Tuning a nanobody against a putative pterin dehydratase

A phenylalanine sits just short of the end of the target's chain, offering a greasy ring for a binder to lean on. It belongs to a putative pterin-4-alpha-carbinolamine dehydratase from Sphingomonadaceae, and the binder here is a nanobody. Nothing has been tested at the bench: all structures and effects on binding are computed.

Target sequence: MTALNDRELTAHLNSLPAWRHDAERKALHRRLSFATFADALAAMVRIGIEADKADHHPEWTNVYDRLDIWLTTHDVNGVTVRDIALARAIDAMFPA

Starting nanobody: EVQLLESGGGEVQPGGSLRLSCAASGFTFSSYGMSWYRQAPGKQREWVSTITSGGSTKYAESVKGRFTISRDNAKNTLYLQMSSLRAEDTAVYYCARGGKYIVVEDPGDVSVWGQGTLVTVKP

Co-folded model of the target and the binder:
């Protein structure tokens, strides 16, 4: 498995408008906001279960009602189709 | 087709009150979070408040304690009660549909906008 090149990444990101490429982390990034901490925690549980089924887990930070998610593939130090697939699953669970 | 129609704007003195309404149609209103945004002359559109489908509320720091967001799902109507109005509250106020579960604060992430209603707080 290899990291997506810039052309491939740009093409995928056109269909993932809620996500940005974080060049320093070599990751896809999305910030989710919720009304309460409880809602943010519930979202992490839903996402965590899906990530565990896919055997591909996010890096993330939760501060109160905010959740920041980074998706990267450490083996190749970059973004792969596995990151894209998880980003799509997250968007399906939490559409704008 | 999804439509949001704002009303209730007008001129008011500082310290006064207004109630904005947003009539929604074309979607299952009760299933979505709803938000108010505002745009002052020469400024970017900014988030004001959100109410979730479950009734939880969130407010921008600049309006906390002065504005109250509410909804009537039977009437497909979103409200914003504004009190203690100040000159800096002068703006066009927009109704926006949010996500089912998330709070959308960045206006670039909003998919459906109303046409806006002008609120003017006179000096």
């Amino acid at each position: 498995m290899t990291a997506l090149n810039d052309r491939e990444l740009t093409a995928h990101l056109n269909s993932l408008p809620a996500w940005r490429h974080d060049a320093e982390r070599k990751a896809l990034h999305r910030r989710l906001s919720f009304a309460t901490f409880a809602d943010a925690l519930a979202a992490m549980v839903r996402i965590g279960i899906e990530a565990d089924k896919a055997d591909h887990h996010p890096e993330w930070t939760n501060v109160y009602d905010r959740l920041d998610i980074w998706l990267t593939t450490h083996d190749v130090n970059g973004v792969t189709v596995r990151d894209i697939a998880l980003a799509r699953a997250i968007d399906a669970m939490f559409p704008a | 087709e999804v439509q949001l129609l704002e009303s209730g704007g007008g001129e008011v003195q500082p310290g006064g009150s207004l109630r904005l309404s947003c009539a929604a149609s074309g979607f299952t209103f009760s299933s979505y979070g709803m938000s108010w945004y505002r745009q002052a002359p020469g400024k970017q559109r900014e988030w004001v408040s959100t109410i979730t489908s479950g009734g939880s509320t969130k407010y921008a720091e600049s309006v906390k304690g002065r504005f109250t967001i509410s909804r009537d799902n039977a009437k497909n109507t979103l409200y914003l009660q504004m009190s203690s109005l100040r000159a800096e509250d002068t703006a066009v106020y927009y109704c926006a549909r949010g996500g089912k579960y998330i709070v959308v604060e960045d206006p670039g992430d909003v998919s459906v906008w109303g046409q806006g209603t002008l609120v003017t707080v006179k000096p």

Residues are numbered sequentially along each chain, not by an antibody scheme. In the nanobody's CDR3 loop, Y101 rests on that phenylalanine, the target's F94, while I102 meets target L32, F34 and F94, and V103 makes a backbone hydrogen bond with target S33. In CDR2, K58 forms a salt bridge with target D65. Mutations are always made in the working design, the best nanobody so far.

Is predicted binding lost with S56R/G98Q? S56 in CDR2 grazes target A35 and T36, while G98 in CDR3 has no steady partner.

Result: Yes, predicted binding declines, and the nanobody cannot be placed reliably. Either larger side chain might be hard to accommodate.

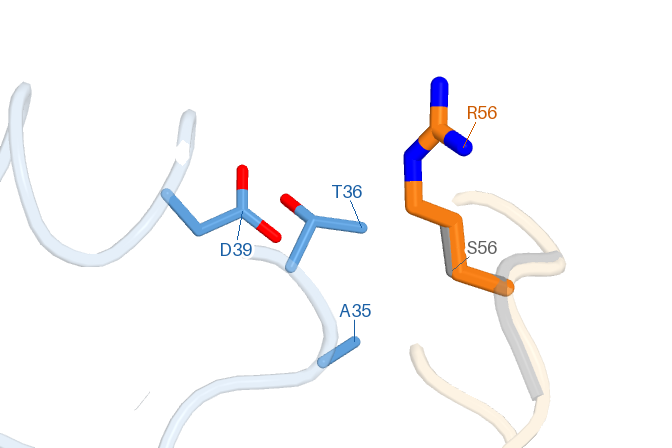
S56R overlaid on the earlier pose, with the old side chain gray, the new one orange, and target A35, T36 and D39 blue. The close-ups each come from a single predicted structure, whose polar contacts are dashed; some don't hold up in repeat predictions, and the text doesn't count them.

Does Y101F raise, lower or preserve modelled binding? Y101 lies against target F94.

Result: It roughly preserves it in the model, and the working design stays. F101 lightly brushes target F34, M93, F94 and P95. The tyrosine hydroxyl seems dispensable.

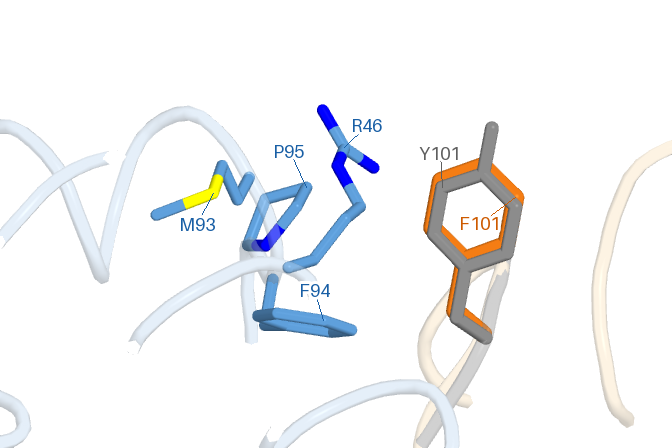
Y101F with target R46, M93, F94 and P95.

If we make V103K, do we lose predicted affinity? Besides its backbone bond, V103 packs against target S33, F34 and A35.

Result: Yes, predicted affinity falls, with no dependable pose. Branched, nonpolar valine probably suits pairing with the target's strand better than flexible, charged lysine.

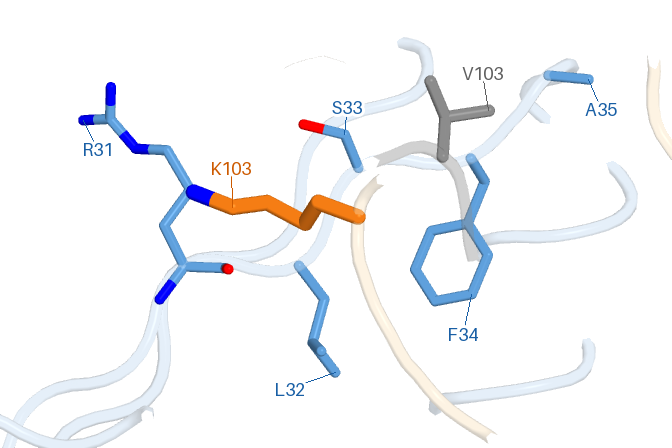
V103K overlaid on the earlier pose, beside target S33, F34 and A35.

Is computed binding lost with G99L? G99 in CDR3 skims the target's last residues, P95 and A96.

Result: Yes, computed binding declines, and the placement is uncertain. Leucine may be too large for this spot.

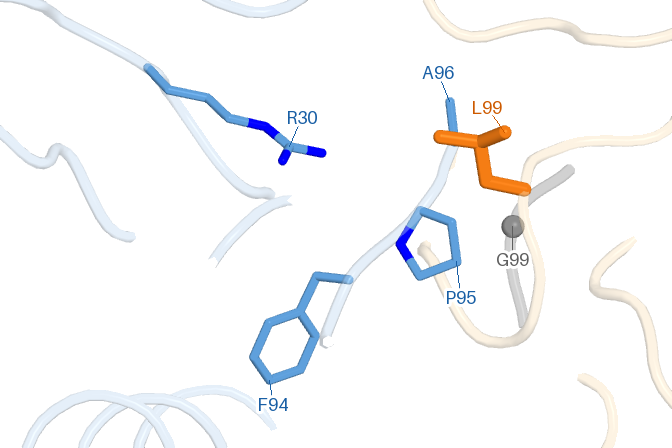
G99L overlaid on the earlier pose, near target F94, P95 and A96.

Does E105V/S111F raise, lower or preserve expected binding? In CDR3, E105 just reaches target S33, and S111 makes no lasting contact.

Result: It lowers expected binding, leaving no convincing pose. Such sparse contacts do not explain the loss.

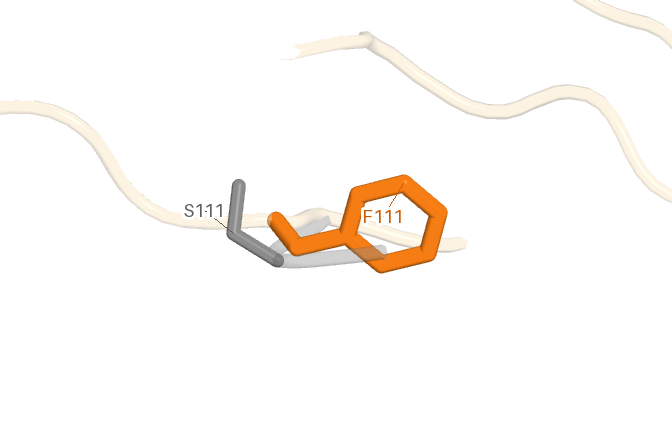
S111F overlaid on the earlier pose, with no target residue close enough to draw.

If we make D109Q, do we lose modelled affinity? D109 in CDR3 only brushes target A96.

Result: No, the model says we gain it, and this becomes the working design. Q109 lightly touches target P17, A18 and A96, and the nanobody's K58 now leans on target A35. Removing a negative charge near the target's terminal carboxylate may help.

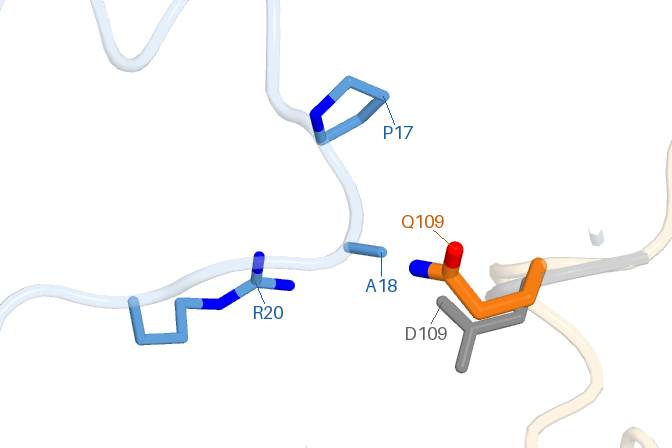
D109Q with target P17, A18 and R20.

Is predicted binding lost with T57R? T57 in CDR2 grazes target A35.

Result: No, it is predicted to be about the same, and the mutation is not kept. Arginine makes the same faint contact, suggesting this side chain contributes little.

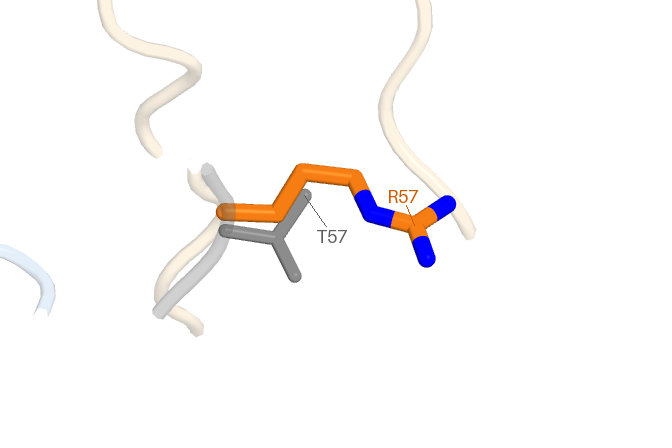
T57R, with no target residue close enough to draw.

Does Y101I/Q109R raise, lower or preserve computed binding? Y101 rests on target F94, and Q109 skims target P17, A18 and A96.

Result: It lowers computed binding, and no reliable pose emerges. Arginine might be repelled by the target's nearby R20, but this design cannot separate the two mutations.

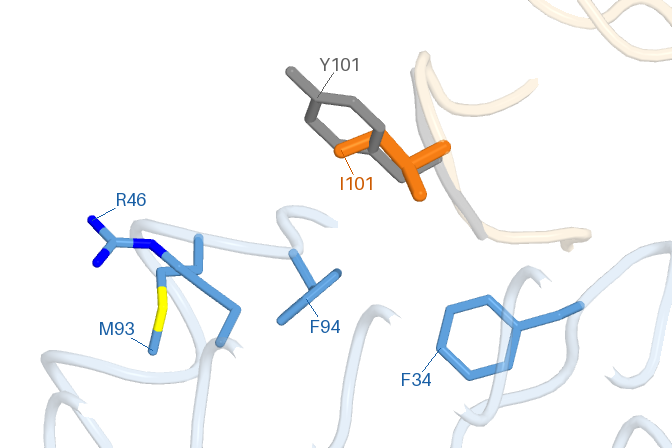
Y101I with target F34, R46, M93 and F94.

If we make G98Y/V104P, do we lose expected affinity? G98 now grazes target A96, and V104 in CDR3 presses against it.

Result: Yes, expected affinity falls sharply, with no trustworthy placement. Proline could distort the loop, or tyrosine could crowd it.

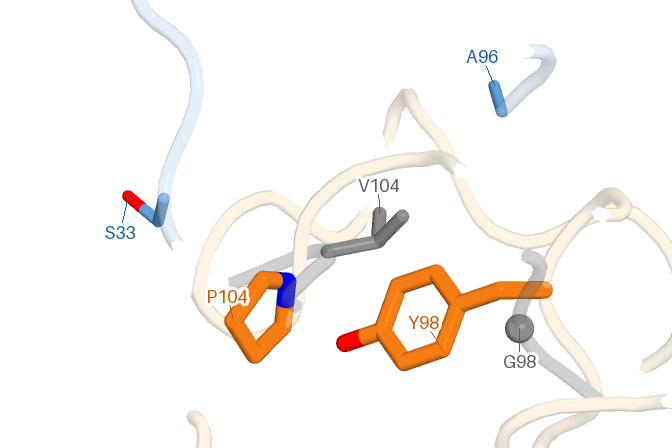
G98Y/V104P overlaid on the earlier pose, with target S33 and A96.

Is modelled binding lost with I102Y? I102 nestles among target L32, F34 and F94.

Result: Yes, modelled binding declines steeply, and the pose is unresolved. This hydrophobic patch probably fits isoleucine too closely to take a larger ring with a polar tip.

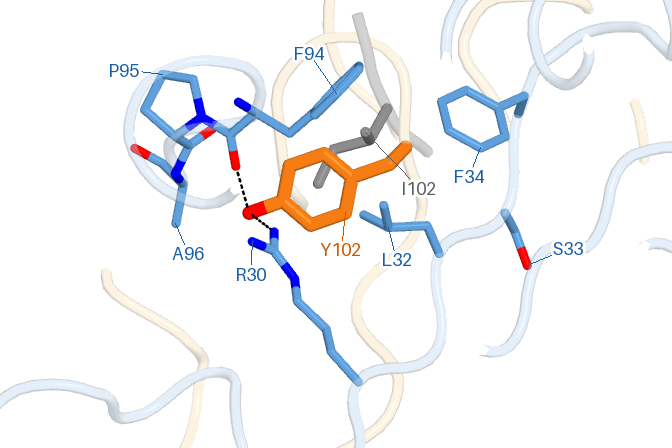
I102Y with target L32, F34, F94 and their neighbors.

Does G99A/V103I raise, lower or preserve predicted binding? G99 skims target P95 and A96, while V103 lies along target S33, F34 and A35.

Result: It raises predicted binding greatly, and both mutations join the working design. A99 settles on target A96, and I103 keeps valine's contacts and backbone bond. The nanobody's Q109 gains a hydrogen bond to the backbone of target P17 and packs against A18, though K58 leaves target A35. Each mutation adds one carbon and plausibly tightens the fit, but neither can be credited alone.

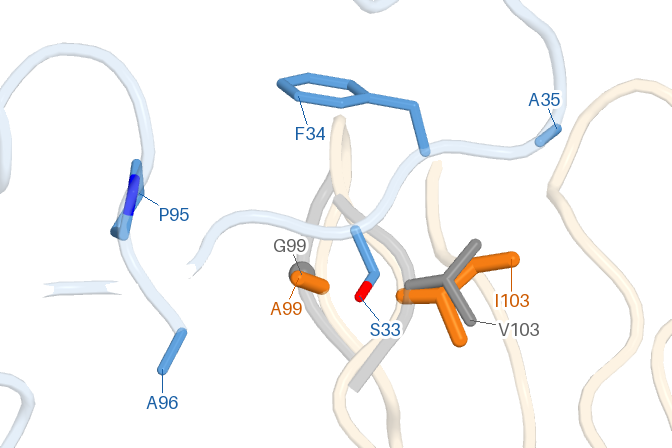
G99A/V103I with target S33, F34, A35, P95 and A96.

If we make the reversal Q109D, do we lose computed affinity? Q109 bonds to target P17 and rests on A18.

Result: Yes, computed affinity falls. Aspartate loses both contacts and merely grazes target A96. It is shorter than glutamine and lacks the amide hydrogen-bond donor, which likely explains the difference.

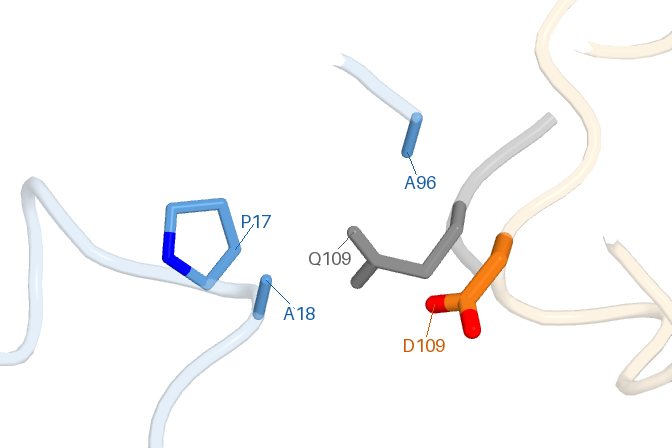
Q109D with target P17, A18 and A96.

Is expected binding lost with S56I/Y101I? S56 brushes target A35, and Y101 leans on target F94.

Result: No, binding is expected to improve, and both are carried forward. I56 packs against target A35, and I101 against F34 as well as F94. Elsewhere, the nanobody's K58 regains target A35 as I103 loses it, and its D106 forms a salt bridge with target R20. Broader hydrophobic contact may be the reason. Y101I also appeared in a losing pair, so its own effect is unsettled.

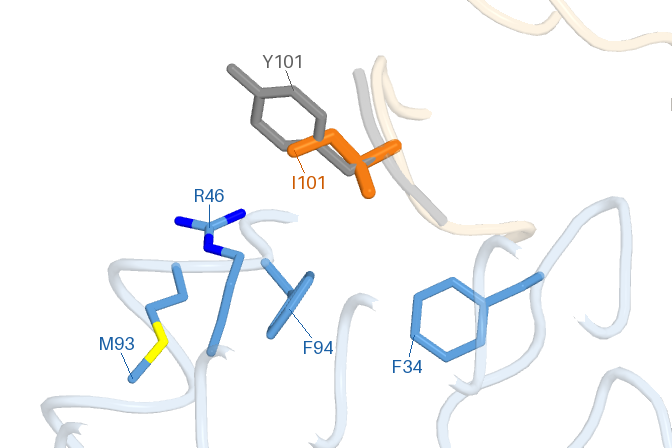
Y101I with target F34, R46, M93 and F94.

Does V104F/Q109E raise, lower or preserve modelled binding? V104 sits on target A96, while Q109 holds target P17 and A18.

Result: It lowers modelled binding greatly, with no credible pose. Phenylalanine may crowd the target's tail, and glutamate trades a hydrogen-bond donor for a negative charge. Either could be responsible.

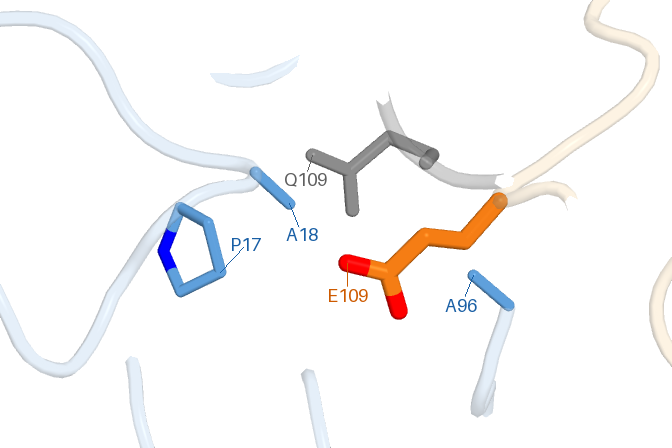
Q109E overlaid on the earlier pose, with target P17, A18 and A96.

If we make A99F, do we lose predicted affinity? A99 fits against target A96.

Result: Yes, predicted affinity falls sharply. F99 contacts target P95 and A96, but V104 loses its hold on target A96, and Q109 its bond to target P17. The ring appears to push other parts of CDR3 away.

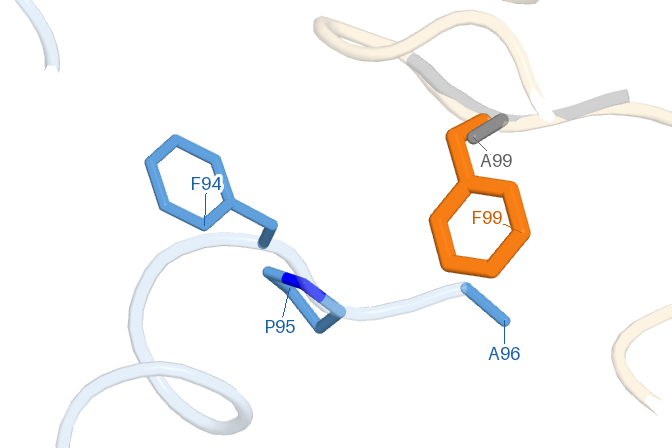
A99F with target F94, P95 and A96.

Is computed binding lost with I103D? I103 bonds to the backbone of target S33 and packs against S33 and F34.

Result: Yes, computed binding declines heavily, without a reliable placement. As with lysine, a charge probably sits poorly against this largely nonpolar surface.

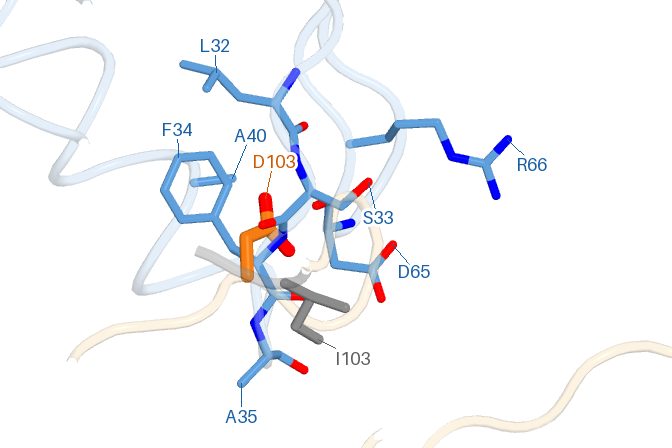
I103D overlaid on the earlier pose, with target S33, F34, A35 and D65.

Does A99L raise, lower or preserve expected binding? The methyl group of A99 rests on target A96.

Result: It lowers expected binding greatly, and the pose is uncertain. Together with G99L and A99F, this suggests there is room for only a small side chain.

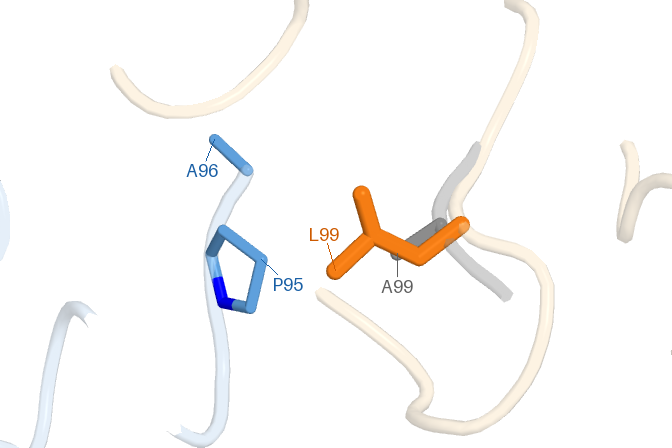
A99L with target P95 and A96.

The best design overall is S56I/G99A/Y101I/V103I/D109Q. It is predicted to bind far better than the start, and its interface is modelled with confidence.

Final nanobody: EVQLLESGGGEVQPGGSLRLSCAASGFTFSSYGMSWYRQAPGKQREWVSTITSGGITKYAESVKGRFTISRDNAKNTLYLQMSSLRAEDTAVYYCARGAKIIIVEDPGQVSVWGQGTLVTVKP

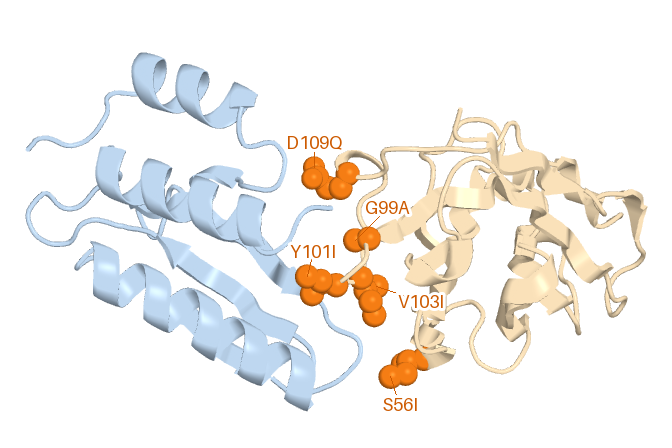
The final complex, with the target pale blue, the nanobody pale orange and the changed side chains as orange spheres.

Against this target, the predictions favor a core of branched, nonpolar side chains. The nanobody's I101 and I102 cover target F34 and F94, with I102 also reaching L32, while I103 pairs with the backbone of target S33 and I56 covers target A35. At the target's terminal A96, they favor a small alanine at nanobody position 99 alongside valine at 104. Polar contacts complete the interface: K58 with target D65, D106 with target R20, and a neutral glutamine at 109 bonding to target P17.

The predictions argue against bulk at nanobody position 99, tyrosine at 102, either charge at 103 and aspartate at 109. Larger residues at 98, proline or phenylalanine at 104 and other charges at 109 also look risky, though each was tried only alongside another mutation.